Mutating a minibinder against the ribonuclease VapC

The starting design is a helical minibinder of 79 residues, for which the prediction finds no reliable placement on its target, the bacterial ribonuclease VapC. All structures and binding changes here are computed, and none was measured in an experiment.

Target sequence: MTLFVDTTVWYAAADSADRSNARAREILSAGDRLVTTDHVLVECWTLLRARIHRAAAETFWDGLRGGIARIESVGVADLHAAWAIGRAFQHQDFPIVNRTSFAVMERLGVERVASFDNGFAIYRYGPRRARAFRVVR

Starting design: SVEELKKAMFLLALLIASEMNRSSEENRKIVQNAAQLFRDALESGRDPRNREFWEKKREQFQPEYEKVRAERRKERRRR

Predicted complex (target, then binder):
Amino acid sequence: MTLFVDTTVWYAAADSADRSNARAREILSAGDRLVTTDHVLVECWTLLRARIHRAAAETFWDGLRGGIARIESVGVADLHAAWAIGRAFQHQDFPIVNRTSFAVMERLGVERVASFDNGFAIYRYGPRRARAFRVVR
Amino acid sequence: SVEELKKAMFLLALLIASEMNRSSEENRKIVQNAAQLFRDALESGRDPRNREFWEKKREQFQPEYEKVRAERRKERRRR
Repeated sequence: MTLFVDTTVWYAAADSADRSNARAREILSAGDRLVTTDHVLVECWTLLRARIHRAAAETFWDGLRGGIARIESVGVADLHAAWAIGRAFQHQDFPIVNRTSFAVMERLGVERVASFDNGFAIYRYGPRRARAFRVVR
Repeated sequence: SVEELKKAMFLLALLIASEMNRSSEENRKIVQNAAQLFRDALESGRDPRNREFWEKKREQFQPEYEKVRAERRKERRRR
């Protein structure tokens, strides 16, 4: 099955000191086809360099370049959708990378997401905003 | 499968990089070895016969990884 992976799971898998490290590694190795975005890549790389060191960030990027996950590009239409999500959810304060992830997941028809970020559990979409993502955590 | 092996090597390389002390010669060598094994896996990743090869490499690498973890634990307890 296809599984979208957000920054929180990538980061936790890459930081041996993260209390969710073992769980993140379990999620990533469960046999799903992994998809993420270029926005998530940049965010996670930046966090790894800042909190651990450059070699950790580069190792993460090497893995994605090697095909560990499909990297979907955030396009202009996705950016427009992410902007509209922000206006629709003014009380939720979703960060931009969360919103571009939501937009890409909707465009690809991907319902399952690996994330420790509660925003993925809160977000609603589809007709009358009745649909929710299936969060793996 | 080759994809499972690539994921396993990727996850191992992430752990090594996270545990490394960049100033230590031994730790830098371990990170370089992990990086090399990862590149070899990427270049060989479509051939199922490479799985046995990478399992042997993993066994070679595991003791070095454990040394890095032990050194990181000592360093974290110091002030």

Each candidate is compared with the baseline, the best design so far. Residues belong to the binder unless marked as the target's.

The first candidate, K7->Q + P63->S, brings a large predicted gain and becomes the baseline. The binder now has a defined pose. Q7, in helix 1, lies against target L28, S29 and G31 and hydrogen bonds to the backbone of target G31 and D32. Glutamine's amide suits exposed loop backbone because it can both donate and accept hydrogen bonds. S63 makes no lasting contact, but replacing proline may steady helix 3, so either mutation could matter.

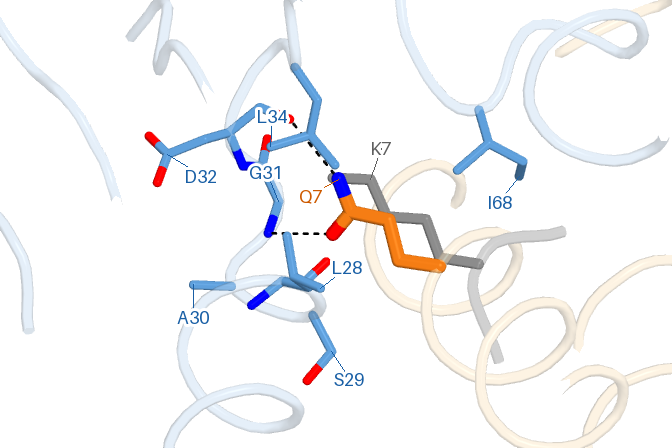
K7->Q beside target L28, S29, G31 and D32, with the old side chain gray, the new one orange and target residues blue. The close-ups each come from a single predicted structure, whose polar contacts are dashed; the discussion ignores those that don't recur across predictions.

L12->E + F38->H is predicted to diminish binding sharply, and the pose becomes uncertain. L12 only grazes target R25, while F38, in helix 2, rests on target T59, D62 and G63. Both replacements are more polar and may weaken packing at the interface or within the binder.

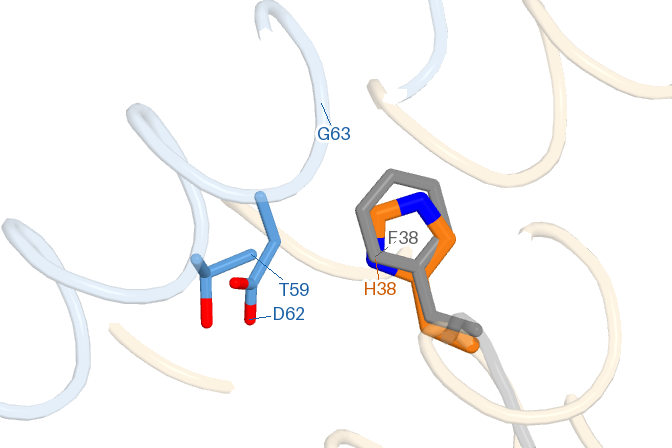
F38->H near target T59, D62 and G63.

A17->V comes out far behind in the prediction. A17, in helix 1, sits against target A55 and T59. Valine touches target A55 and A56 and makes a backbone hydrogen bond to target H53, but E3, E4 and Q7 lose contacts at the helix's other end. The extra bulk may lever the helix out of place.

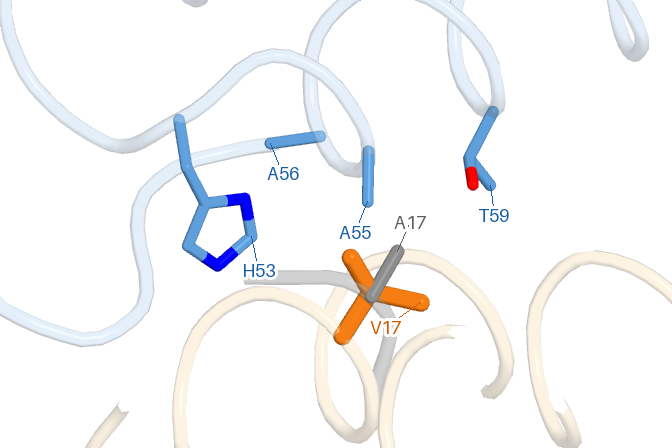
A17->V among target H53, A55, A56 and T59.

With L11->Q + F38->S, computed binding goes down steeply and no dependable pose remains. L11 lies on target R25 and L28, where leucine can meet a nonpolar side chain and arginine's hydrocarbon stem. The pair probably strips useful nonpolar surface from both contacting helices.

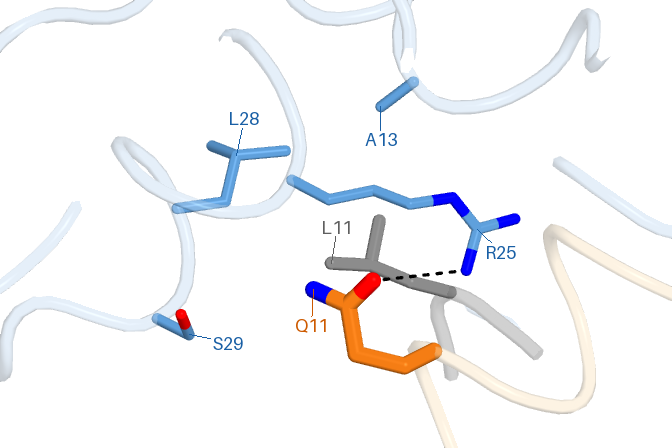
L11->Q near target R25, L28 and S29.

F10->L + A13->V gives a large predicted loss and leaves the placement unresolved. The ring of F10 nestles among target W10, F60, G63 and I68, a hydrophobic patch that leucine may fill less well. A13 just brushes target T59, where valine could crowd the helix.

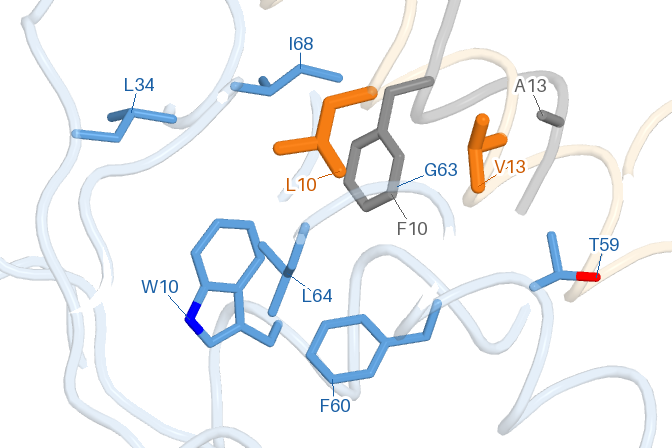
F10->L and A13->V near target W10, T59, F60 and I68.

L11->I + S18->K + N21->W is predicted to bind much more weakly, with no settled pose. In the baseline, S18 hydrogen bonds to the backbone of target A14, and N21, in the loop after helix 1, touches target I52. Both replacements are much larger, and isoleucine reshapes the contact at position 11. Any of these could disturb the fit.

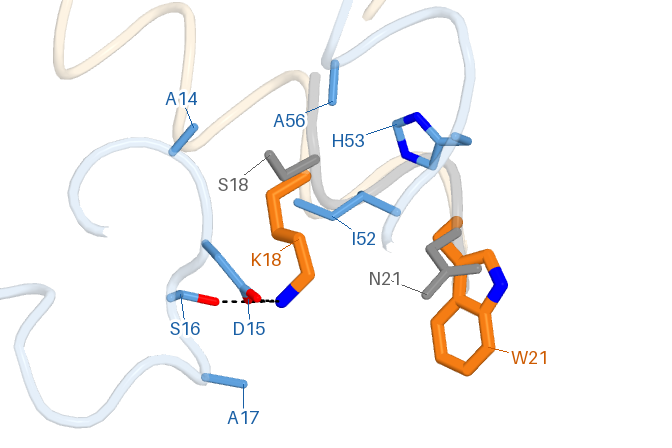
S18->K and N21->W near target A14, S16, I52 and H53.

For L11->N + M20->L, the predicted loss is large and the binder has no clear placement. Asparagine is shorter and more polar than the leucine lying on target R25 and L28. At position 20, branched leucine may not follow flexible methionine onto target H53 and A55.

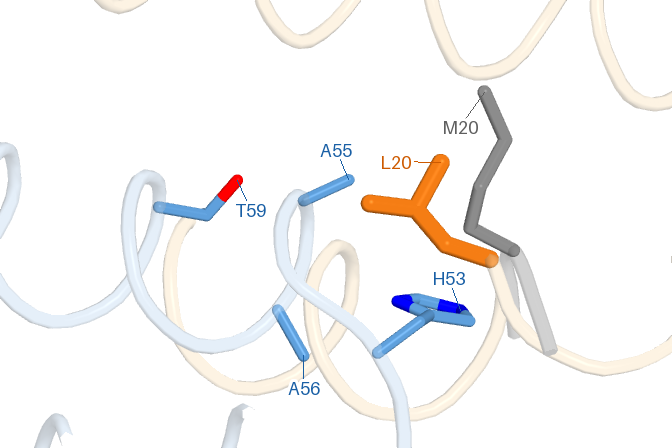
M20->L near target H53 and A55.

S18->D + R39->K falls far behind in the prediction, again without a trustworthy pose. Aspartate cannot donate a hydrogen bond as serine's hydroxyl can, and it brings a negative charge near target D15. R39, in helix 2, forms a salt bridge with target D62, and lysine keeps the charge but may miss the geometry.

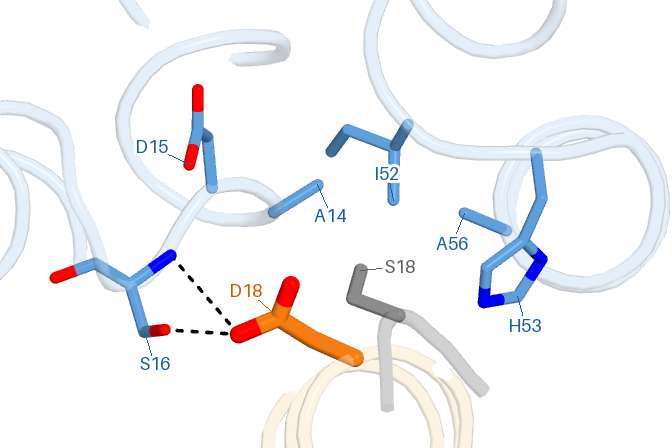
S18->D near target A14, D15 and S16.

Computed binding goes down with L15->H + E19->M + L42->M. Histidine only skims target S16 and R25, where L15 sits snugly, and M19 gives up a faint contact with target S16. M42 spreads from target G66 onto D62 and G63. Other contacts appear too, but E3, E4 and Q7 each lose one, which may matter more.

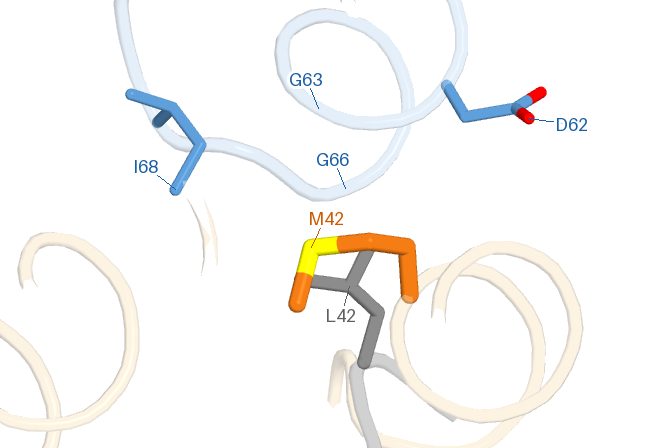
L42->M near target D62, G63, G66 and I68.

F38->L is predicted to boost binding and joins the baseline. Leucine touches target T59, D62 and G63 more lightly than the ring does. Meanwhile L11 reaches target S29 and S18 moves its hydrogen bonding from target A14 to S16, while F10 leaves target W10 and A17 leaves target A55. A smaller, still nonpolar side chain may let helix 1 settle more favorably.

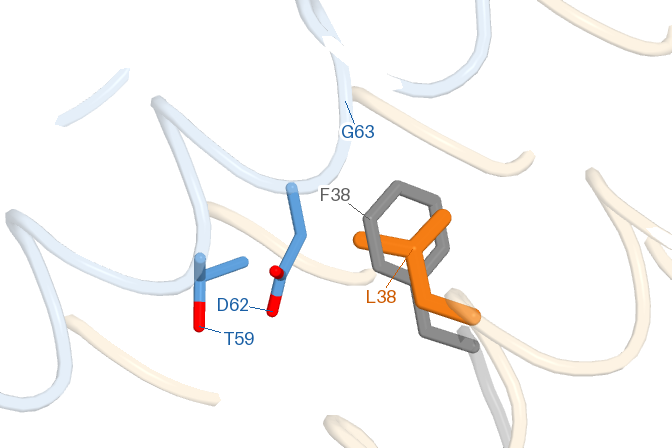
F38->L beside target T59, D62 and G63.

E4->R + A8->T + L15->Q yields a predicted loss. Position 4 stays on target A30, threonine adds a faint touch on target S29, and Q15 keeps target R25 but lets go of target S16. The contacts that L11 and S18 have just gained disappear, though the responsible mutation cannot be singled out.

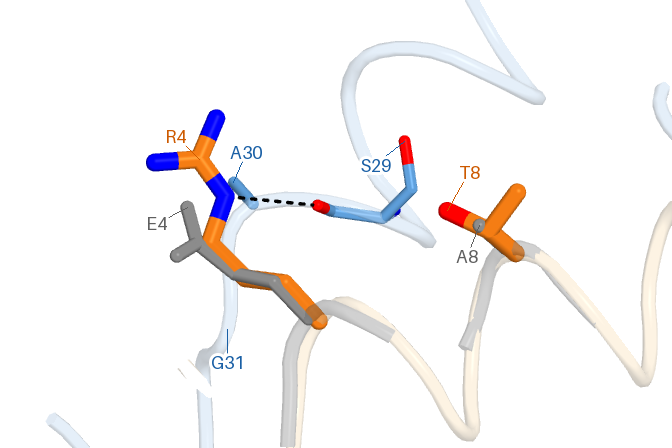
E4->R and A8->T near target S29, A30 and G31.

Q7->S + A17->I + R39->D is predicted to diminish binding greatly, and no firm pose emerges. Serine is probably too short to reach the target backbone as Q7 does. Isoleucine adds bulk against target A56 and T59, and aspartate faces a like charge on target D62, its former salt bridge partner.

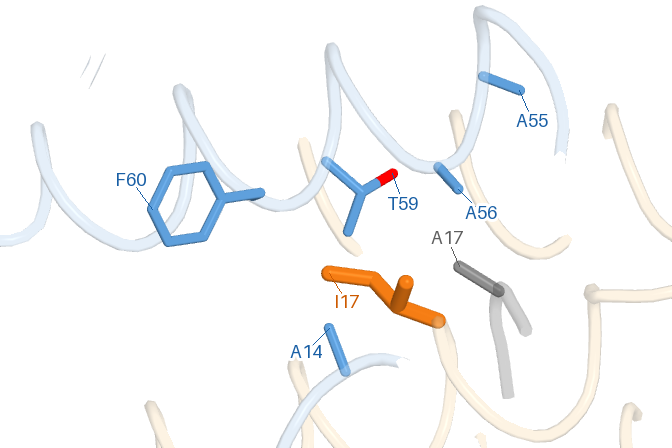
A17->I near target A55, A56 and T59.

E4->R on its own produces a large predicted loss. Arginine stays against target A30 and even adds a hydrogen bond to its backbone, while E3 slips off target G31. These small shifts do not explain so large a drop.

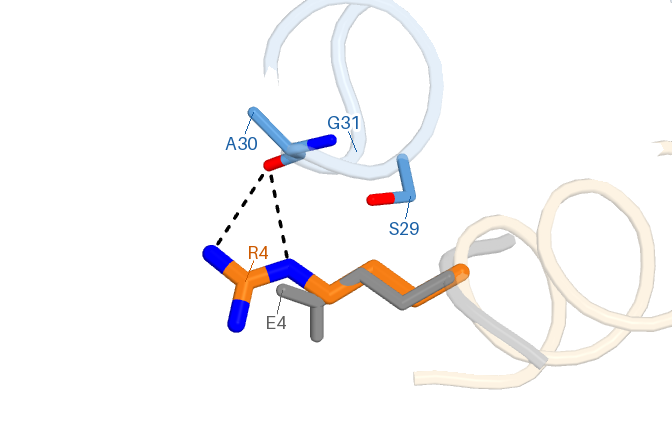
E4->R beside target S29, A30 and G31.

E3->R + E4->R + E64->I comes out ahead in the prediction, and all three are carried forward. E3 only lies against target G31, whereas R3 also hydrogen bonds to its backbone and reaches target R33, despite their like charges. R4 covers target A30 and G31, L42 loses a contact with target G63, and I64, in helix 3, has no regular target contact. Since E4->R alone fares badly, the predicted gain appears to need one or both of its companions.

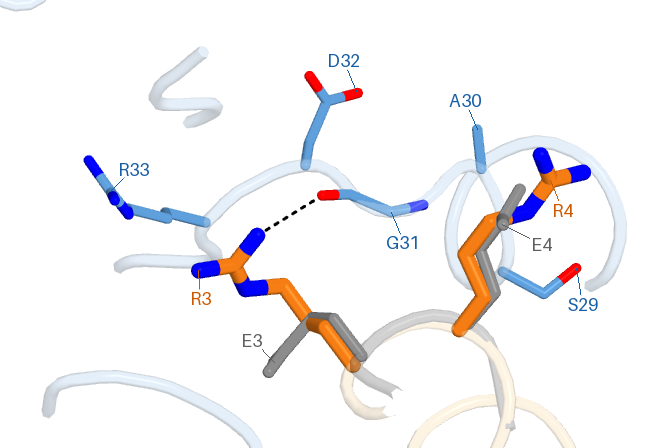
E3->R and E4->R along target A30, G31, D32 and R33.

L11->E + L15->K + L38->R is predicted to bind far more weakly, and the pose is no longer well defined. Three nonpolar contacts become charged: L11 on target R25, L28 and S29, L15 on target S16 and R25, and L38 lightly on target T59, D62 and G63. Burying those charges probably costs more than any new salt bridge repays.

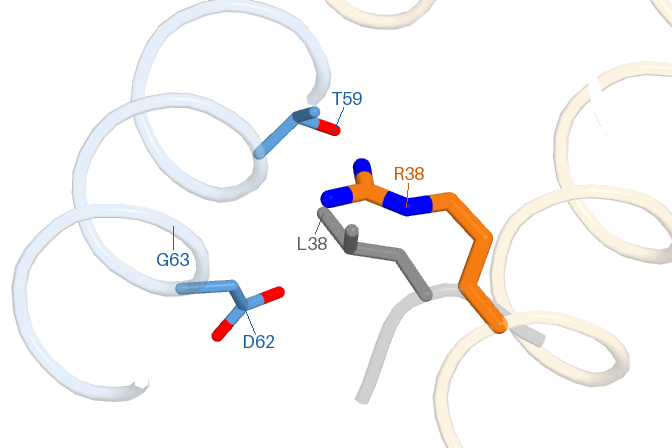
L38->R near target T59, D62 and G63, with the variant laid onto the baseline's pose.

L15->Q leaves computed binding about level, so the baseline stands. Glutamine keeps target R25 and releases target S16, while S18 switches back to target A14 and A17 regains target A55. This position seems to tolerate a neutral polar side chain.

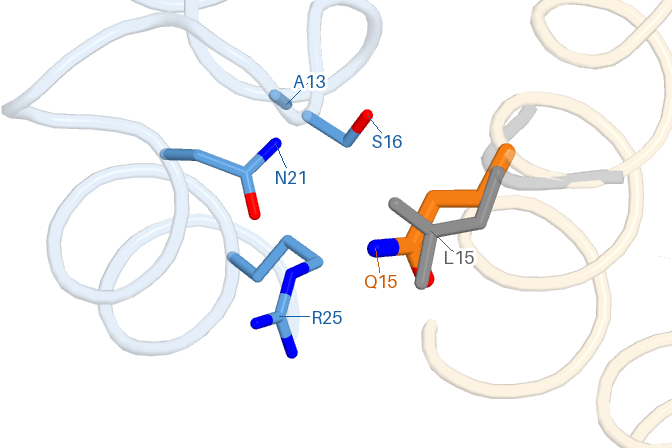
L15->Q near target S16 and R25.

With A17->E + A35->M, the design lands far behind in the prediction. Glutamate adds hydrogen bonds to target T59 and, through its backbone, H53, and M35 turns a light touch on target D62 into a closer contact. However, Q7 loses contact with target L28 and G31, and M20 with target H53. As with valine, a larger residue at position 17 may displace helix 1.

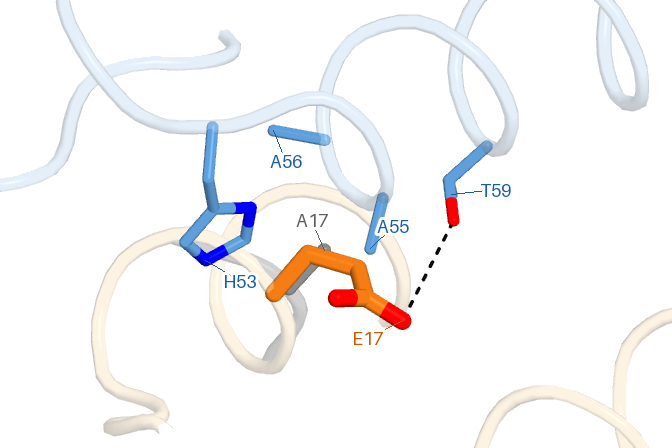
A17->E among target H53, A55, A56 and T59.

The best design overall carries E3->R + E4->R + Q7 in place of K7, together with F38->L + P63->S + E64->I. It has a well-defined modelled interface and a large predicted gain over the start.

Final design: SVRRLKQAMFLLALLIASEMNRSSEENRKIVQNAAQLLRDALESGRDPRNREFWEKKREQFQSIYEKVRAERRKERRRR

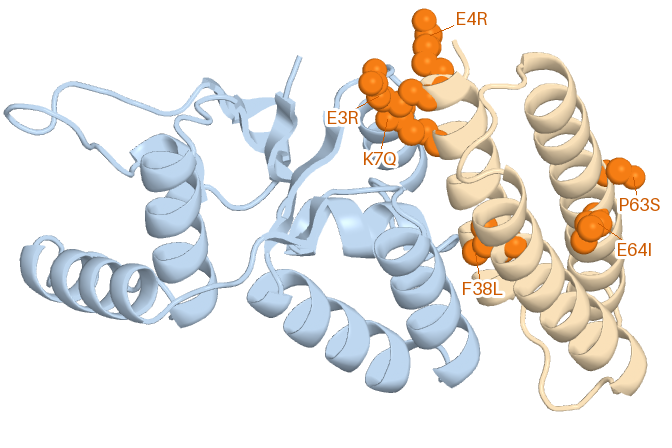
The final complex, with the target pale blue, the binder pale orange and side chains that differ from the start as orange spheres.

Against VapC, the predictions favor a binder that lays helix 1 along the target with polar contacts at both ends. At one end, Q7 and R3 hydrogen bond to the target loop around G31, and arginine at position 4 is favored only in combination. At the other, S18 and E19 hydrogen bond to target S16, while M20 and R22 rest on target H53. The middle is nonpolar, with F10 on target F60 and I68, L11 on target R25 and L28, and L14 on target A14, T59 and F60. Position 17 does best as a small alanine, and position 15 accepts leucine or glutamine. Helix 2 adds leucine at 38, R39 paired with target D62, and L42 on target G66 and I68.

The predictions disfavor bulk at position 17 and, judging from combined mutations, polar or charged residues at 11 and 38 and replacements of F10, S18 or R39. They also weigh against adding a local contact at the price of loosening the start of helix 1 from the target.